# Fitting a minibinder to an archaeal N-alpha-acetyltransferase

How does a small protein grip a surface where aromatic rings lie among charged side chains? Covering a ring sheds water favorably, but covering a charge is costly unless a polar partner takes the water's place. That is the problem posed by our target, an archaeal N-alpha-acetyltransferase.

Here is the target: MGEKSFVIREFKPEDLDRVVYINRTCLPENYPPYFFMRHHLDYPKSFLVAEMNGEIVGYIMCRVEHGLSNFGYRLVKKGHIISIAVLPHARRRGIGKALMTRAMKALKEIYGVDEYYLEVRVSNIPAINLYKKLGYQMVKRLKGYYLDGEDAWLMARKA

And here is the starting minibinder, 63 residues long: MKLRDMFPTDEDFAEFERLLRRVKEQLENGGDPYEVPAEFRKKYPQFAPSMLRALVEAWDAEQ

In silico complex, binder last:
């Protein structure tokens, strides 16, 4: 309990306003409440929140997709990490890693995905470094991916 | 909560559906999912490419 002063659990509908707040505070990519609820309904086991001192301070939202592998020309089931955020005061405590690890476990063990992938701003060095430590590799640079024109890295890992 | 609820009128939603159908067709034809049809991207820049599969799937589920 000491150094790990946070708990990871599944998102619940009553968390919606708090998760929307975290999304809008932390990320330029702002999803409507509809999208958060849709992903909870379809993929609840990989939509997780982090609580610290009884307060939600982070979330991860994922989905399952069928399509071409990022590692070859074959059809696979992919876990897509859509959005992850941790409030600034809660960062550097392993929360982002814990959210990723728990969501990836659910994507593999419950949803049966063959690989994971995500998009990340090329300027977001801390996130890129975390994903590399989790075994993700850069697959492709996505030119002009974000609304402001910034490129993304498409990063992927086998499950 | 319905995808329609994100739009003020039936006409606005119908236009969104017309353009989303093009996104869906591109995805079904093996097109690059990150090559968003230009008209869709221009009219709905708020929907990042990562959201487009989720939009299509939500739309299909409501049909």

Every structure and change in binding that follows is a computational prediction rather than an observation. Each design is made from, and compared with, the best so far, which we call the working design.

## The central loop and helix 3

We begin with phenylalanine in place of the binder's Tyr34, isoleucine in place of Pro45 and alanine in place of Pro49. The tyrosine, in a central loop, hydrogen-bonds to target Glu119 and rests against Leu142, Tyr145 and Leu154. Pro45, in another loop, touches target Leu147, and Pro49, on helix 3, touches target Tyr145.

The result is a large predicted loss, and the model cannot place the binder reliably. The missing hydroxyl may matter, but so may the stiffness of either proline.

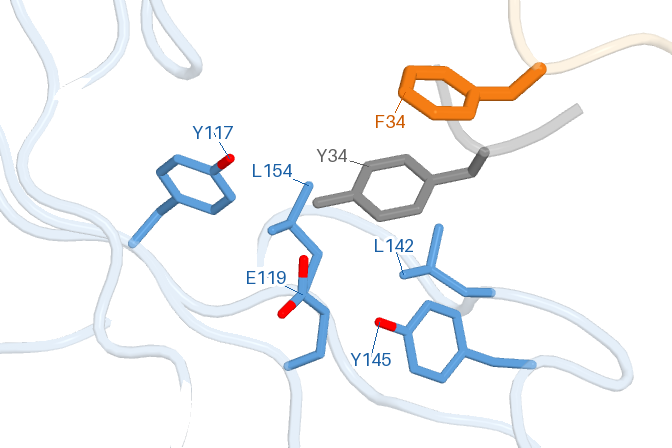
Phenylalanine (orange) in place of binder Tyr34 (gray), overlaid on the earlier pose near target Glu119, Leu142 and Tyr145 (blue). Throughout, dashed lines are the polar contacts of just the one model drawn; the discussion ignores those that don't recur across predictions.

Next come glycine in place of the same Tyr34, valine in place of Pro49, and arginine in place of Lys24, a helix 1 residue with no lasting target contact. This design is far less likely to bind, by the model, and has no dependable pose. Losing the ring could leave a hollow, though the substitutions cannot be judged separately.

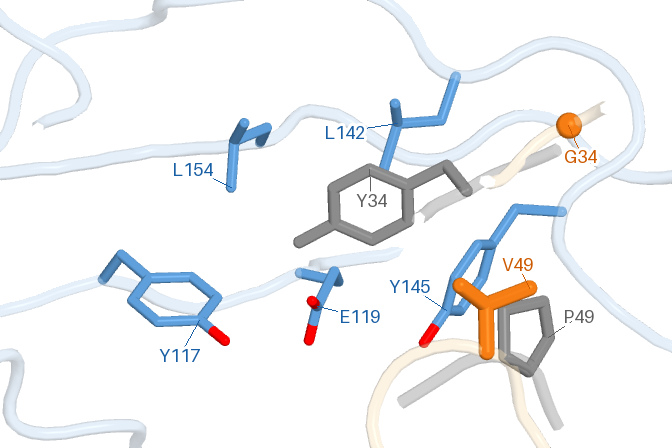
Glycine and valine in place of binder Tyr34 and Pro49, overlaid on the earlier pose near target Glu119 and Tyr145.

Now consider leucine in place of Arg53, which lies on helix 3 against target Glu65. This is a better predicted binder and becomes the working design. Leucine touches the same glutamate. The arginine has no modelled salt bridge there, so it may pay for partly burying its charge with little return.

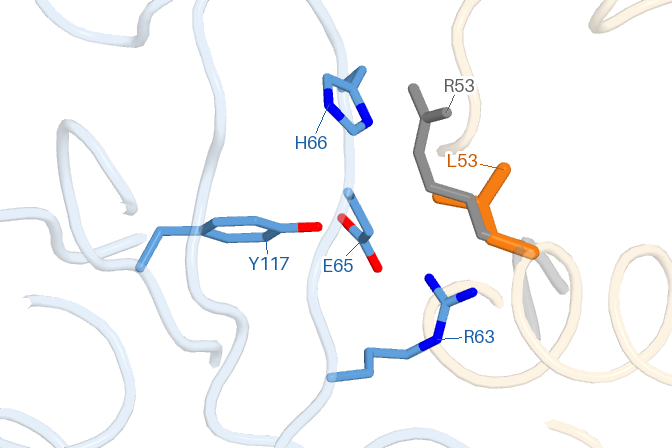
Leucine in place of binder Arg53, beside target Arg63 and Glu65.

To that we add proline in place of Val36, phenylalanine in place of Tyr44 and glycine in place of Ser50. The first two are loop residues without persistent target contacts; Ser50, on helix 3, hydrogen-bonds to target Tyr145 through both backbone and side chain.

The predicted gain is large, and all three are carried forward. Glycine keeps only the backbone bond, and binder Met6 loses touch with target Tyr34, so the contacts do not explain the gain.

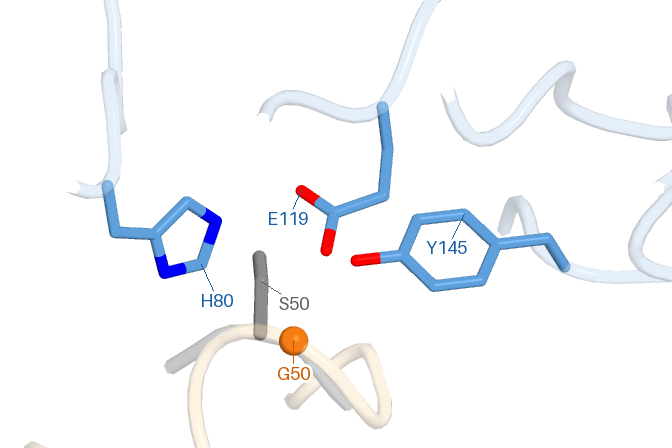
Glycine in place of binder Ser50, near target His80, Glu119 and Tyr145.

The next design has leucine in place of Met1 and isoleucine in place of both Pro49 and Ala58. Met1 touches the target's Pro33 and Tyr34, Pro49 its Tyr145, and Ala58 its Tyr34 and Arg38. By the score, this is far inferior. Leu1 shifts to target Tyr34 and Met37, Ile49 stays on target Tyr145, and Ile58 retains only target Arg38. Branched side chains may fit helix 3 badly, but no one substitution can be blamed.

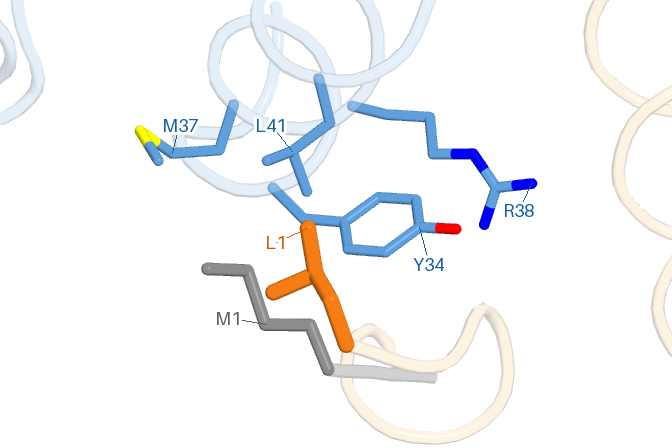
Leucine in place of binder Met1 near target Tyr34 and Met37, with the old binder overlaid on the new pose.

## The charged patch beside helix 3

What about lysine in place of Glu57, which forms a salt bridge with target Arg63? We get a much poorer predicted binder, with no trustworthy placement. The likely reason is that an attraction becomes a repulsion between positive charges.

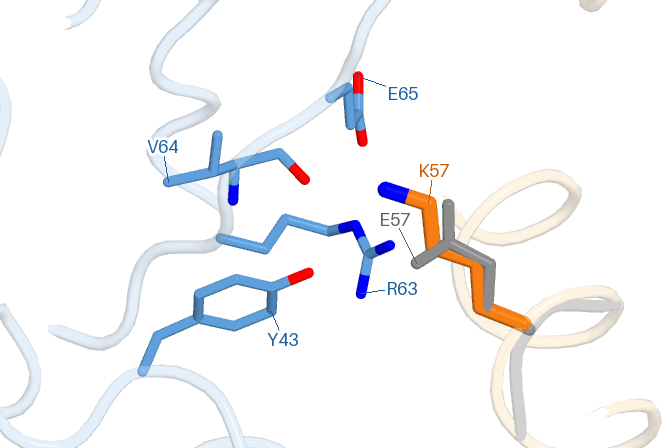
Lysine in place of binder Glu57, overlaid on the earlier pose near target Tyr43 and Arg63.

One helical turn back, aspartate goes in place of Leu53, the neighbor of target Glu65. Predicted binding suffers a large loss, and the pose becomes uncertain. Two carboxylates pressed together would be expected to repel.

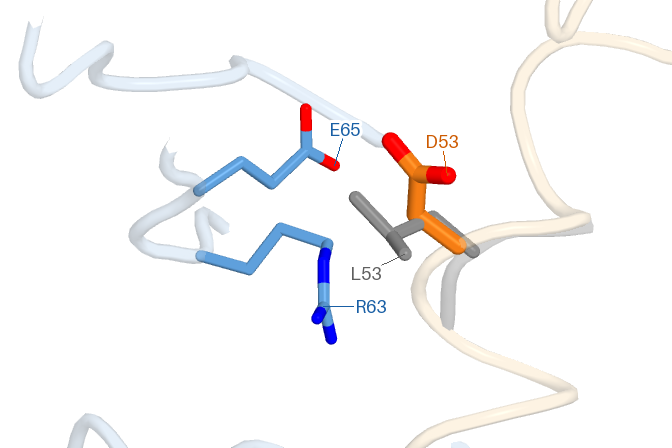
Aspartate in place of binder Leu53, overlaid on the earlier pose beside target Arg63 and Glu65.

## Around the target's Tyr145 loop and Glu65

On helix 2, we try serine in place of Arg41, which in the working design hydrogen-bonds to the backbone of target Gly144 and Tyr145. The model finds this design less likely to bind. Serine makes no lasting contact, probably because it is too short to reach.

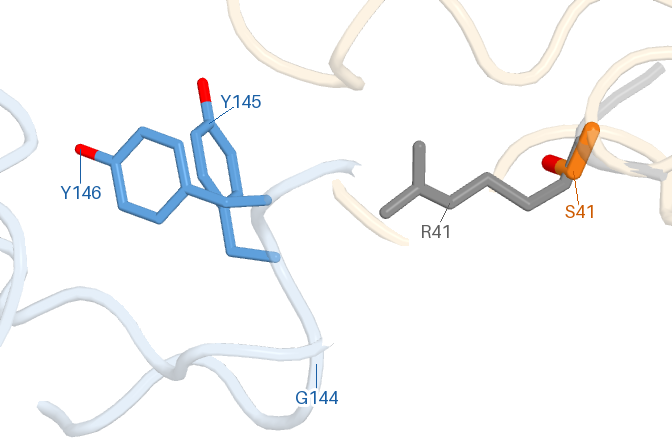
Serine in place of binder Arg41, near target Gly144, Tyr145 and Tyr146.

Then come glutamine in place of binder Tyr34, leucine in place of Pro45 and methionine in place of Pro49, whose target partners include Glu119, Leu147 and Tyr145 respectively. The design is far inferior by the score, and no reliable complex emerges. Glutamine can hydrogen-bond but lacks a ring's broad face; again, the lost prolines could contribute.

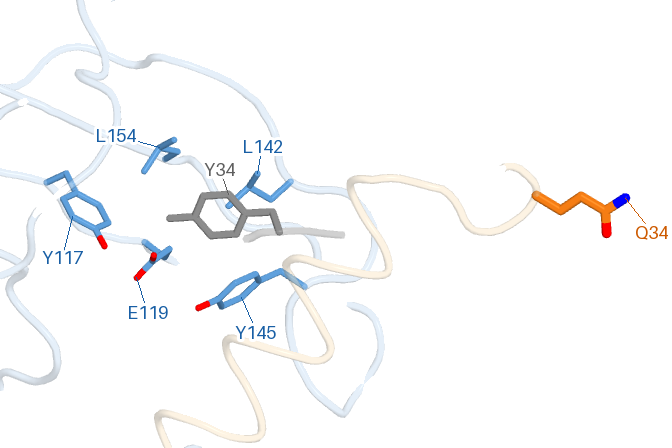
Glutamine in place of binder Tyr34, overlaid on the earlier pose near target Glu119, Leu142 and Leu154.

Just before helix 3, leucine goes in place of Ala48, a loop residue touching target Tyr145. This brings a predicted gain, and the working design takes it up. Leucine reaches both target Tyr145 and Tyr146, while binder Met6 regains target Tyr34. Covering more aromatic surface is a plausible explanation.

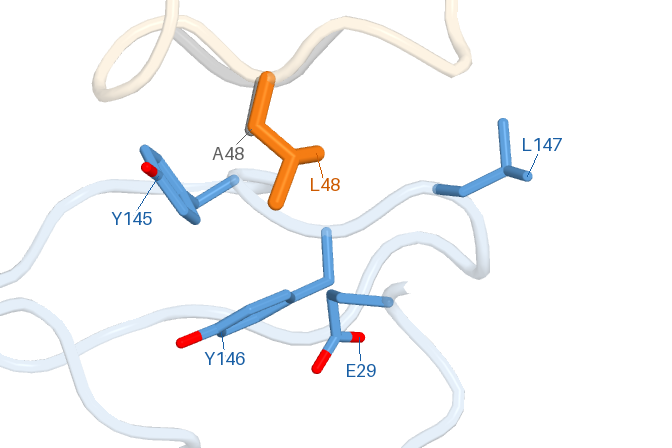
Leucine in place of binder Ala48, beside target Tyr145 and Tyr146.

Back at target Glu65, suppose we put asparagine in place of binder Leu53. Predicted binding is essentially unchanged, so leucine stays. Asparagine still touches the glutamate, and elsewhere binder Asp32 gains a salt bridge to target Lys140. Being uncharged may matter more at position 53 than being hydrophobic.

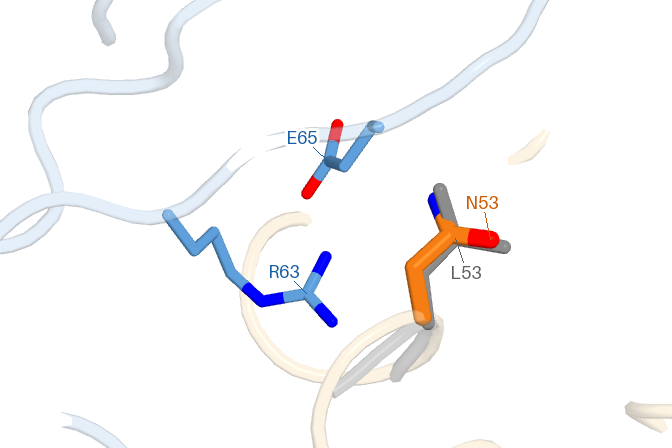
Asparagine in place of binder Leu53, beside target Arg63 and Glu65.

## The pocket at target Glu119

Here we have aspartate alone in place of binder Tyr34, the partner of target Glu119, Leu142, Tyr145 and Leu154. It makes a far poorer predicted binder. Aspartate still touches Leu142 and pairs with target Lys140, but sits close to the negative Glu119. Repulsion and lost packing apparently outweigh the new salt bridge.

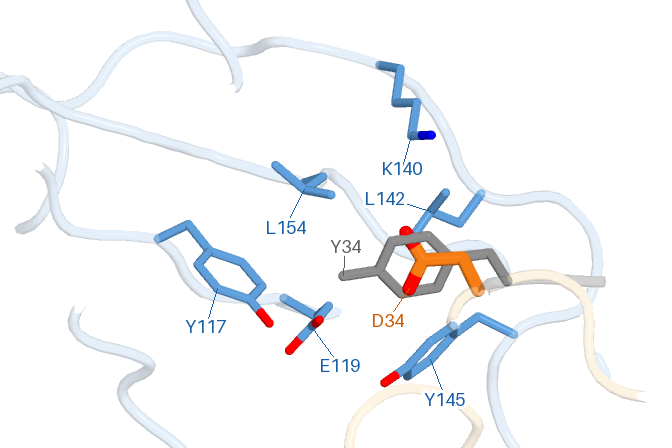
Aspartate in place of binder Tyr34, among target Glu119, Lys140 and Leu142.

Methionine in place of that same tyrosine offers the pocket a flexible, nonpolar chain. The outcome is a predicted loss, though milder than with aspartate. Methionine touches only target Leu142, while binder Asp32 pairs with target Lys140. Hydrophobicity alone seems unable to replace the ring and its hydroxyl.

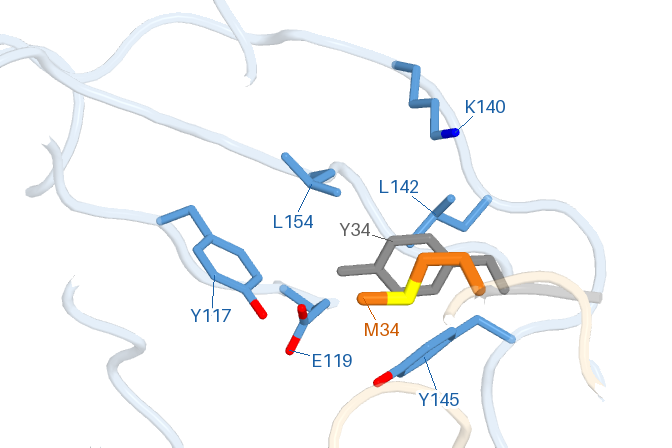
Methionine in place of binder Tyr34, among target Glu119, Leu142 and Leu154.

Now take arginine in place of binder Tyr34 in this pocket, threonine in place of Leu48 on target Tyr145 and Tyr146, and arginine in place of Leu53 beside target Glu65. Binding is much less likely, by the model. Arg34 touches target Leu142 but approaches the positive Lys140, Thr48 loses target Tyr146, and Arg53 remains against the glutamate. Each could share the cost.

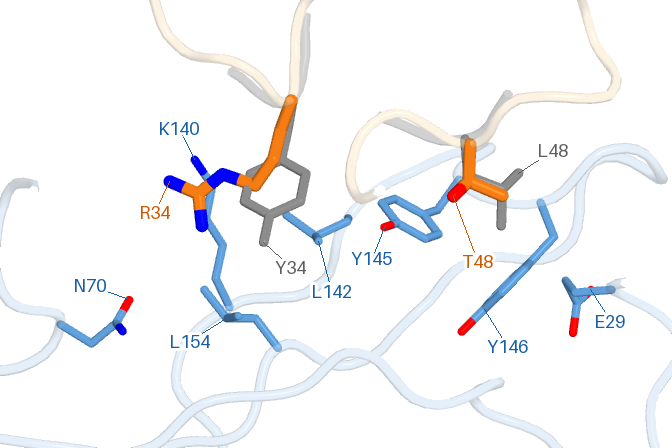
Arginine and threonine in place of binder Tyr34 and Leu48, near target Lys140, Leu142, Tyr145 and Tyr146.

## The target's aromatic surfaces

In the binder's N-terminal loop, tryptophan goes in place of Leu3, which leans on target Tyr34. The score rates this design inferior. Tryptophan keeps that contact and binder Leu48 gains target Glu29, but binder Met1 and Ala58 both lose target Tyr34, and Met1 also loses target Met37. The bulky ring may displace its neighbors.

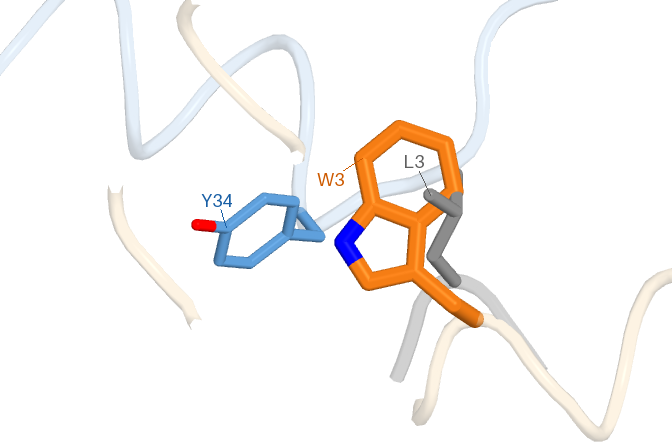
Tryptophan in place of binder Leu3 beside target Tyr34, with the old binder overlaid on the new pose.

And tryptophan in place of Leu48, which covers target Tyr145 and Tyr146? That is a poorer predicted binder. The ring meets target Glu29, Tyr31 and Tyr145 but gives up Tyr146, suggesting that fit matters more than reach.

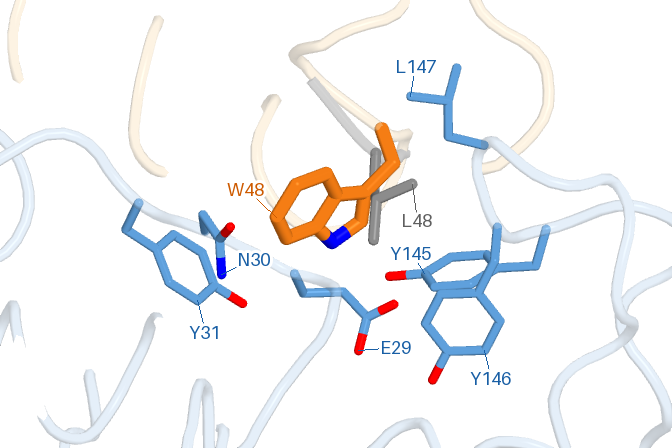
Tryptophan in place of binder Leu48, among target Glu29, Tyr31, Tyr145 and Tyr146.

With tyrosine in place of Leu3, we return to the contact with target Tyr34. A predicted loss follows. The contact persists, so the cause is unclear, although both rings tried here fare worse than leucine.

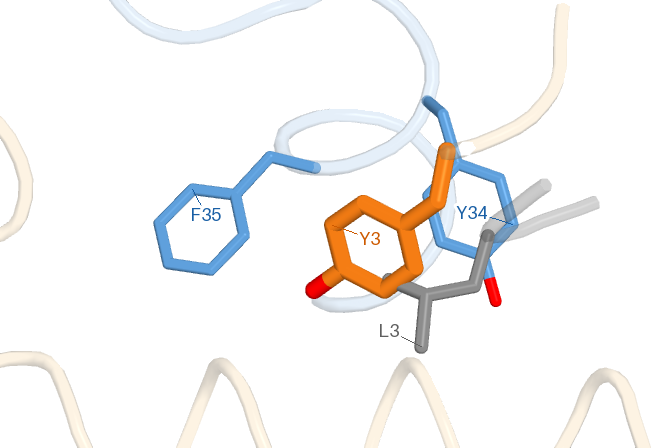
Tyrosine in place of binder Leu3, beside target Tyr34 and Phe35.

## The whole interface

The best design overall has proline in place of Val36, phenylalanine in place of Tyr44, leucine in place of Ala48 and Arg53, and glycine in place of Ser50. It is a far better predicted binder than the start, with a confidently modelled interface.

Its sequence is: MKLRDMFPTDEDFAEFERLLRRVKEQLENGGDPYEPPAEFRKKFPQFLPGMLLALVEAWDAEQ

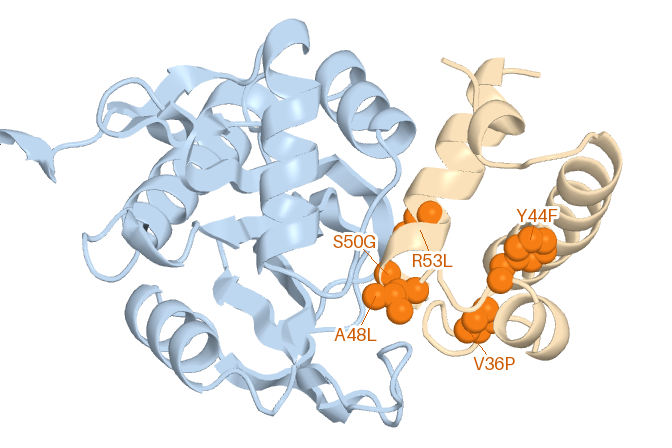
The final complex, with the target pale blue, the binder pale orange and the side chains that differ from the start as orange spheres.

So what does this target want? The predictions favor tyrosine at binder position 34, bonding to target Glu119 while packing in the pocket. They favor Arg41 reaching the target's loop backbone, and Glu57 pairing with target Arg63. Leucine suits positions 3 and 48, against the target's tyrosines, and position 53 does best uncharged, as leucine or asparagine. Binder Pro36, Phe44 and Gly50 are supported only as a group, and Pro45 and Pro49 are prudent to keep, though neither is tested alone.

By the same predictions, a binder should avoid placing like charges beside the target's Arg63, Glu65 or Glu119, giving up its pocket tyrosine, or putting bulky rings where Leu3 and Leu48 already fit.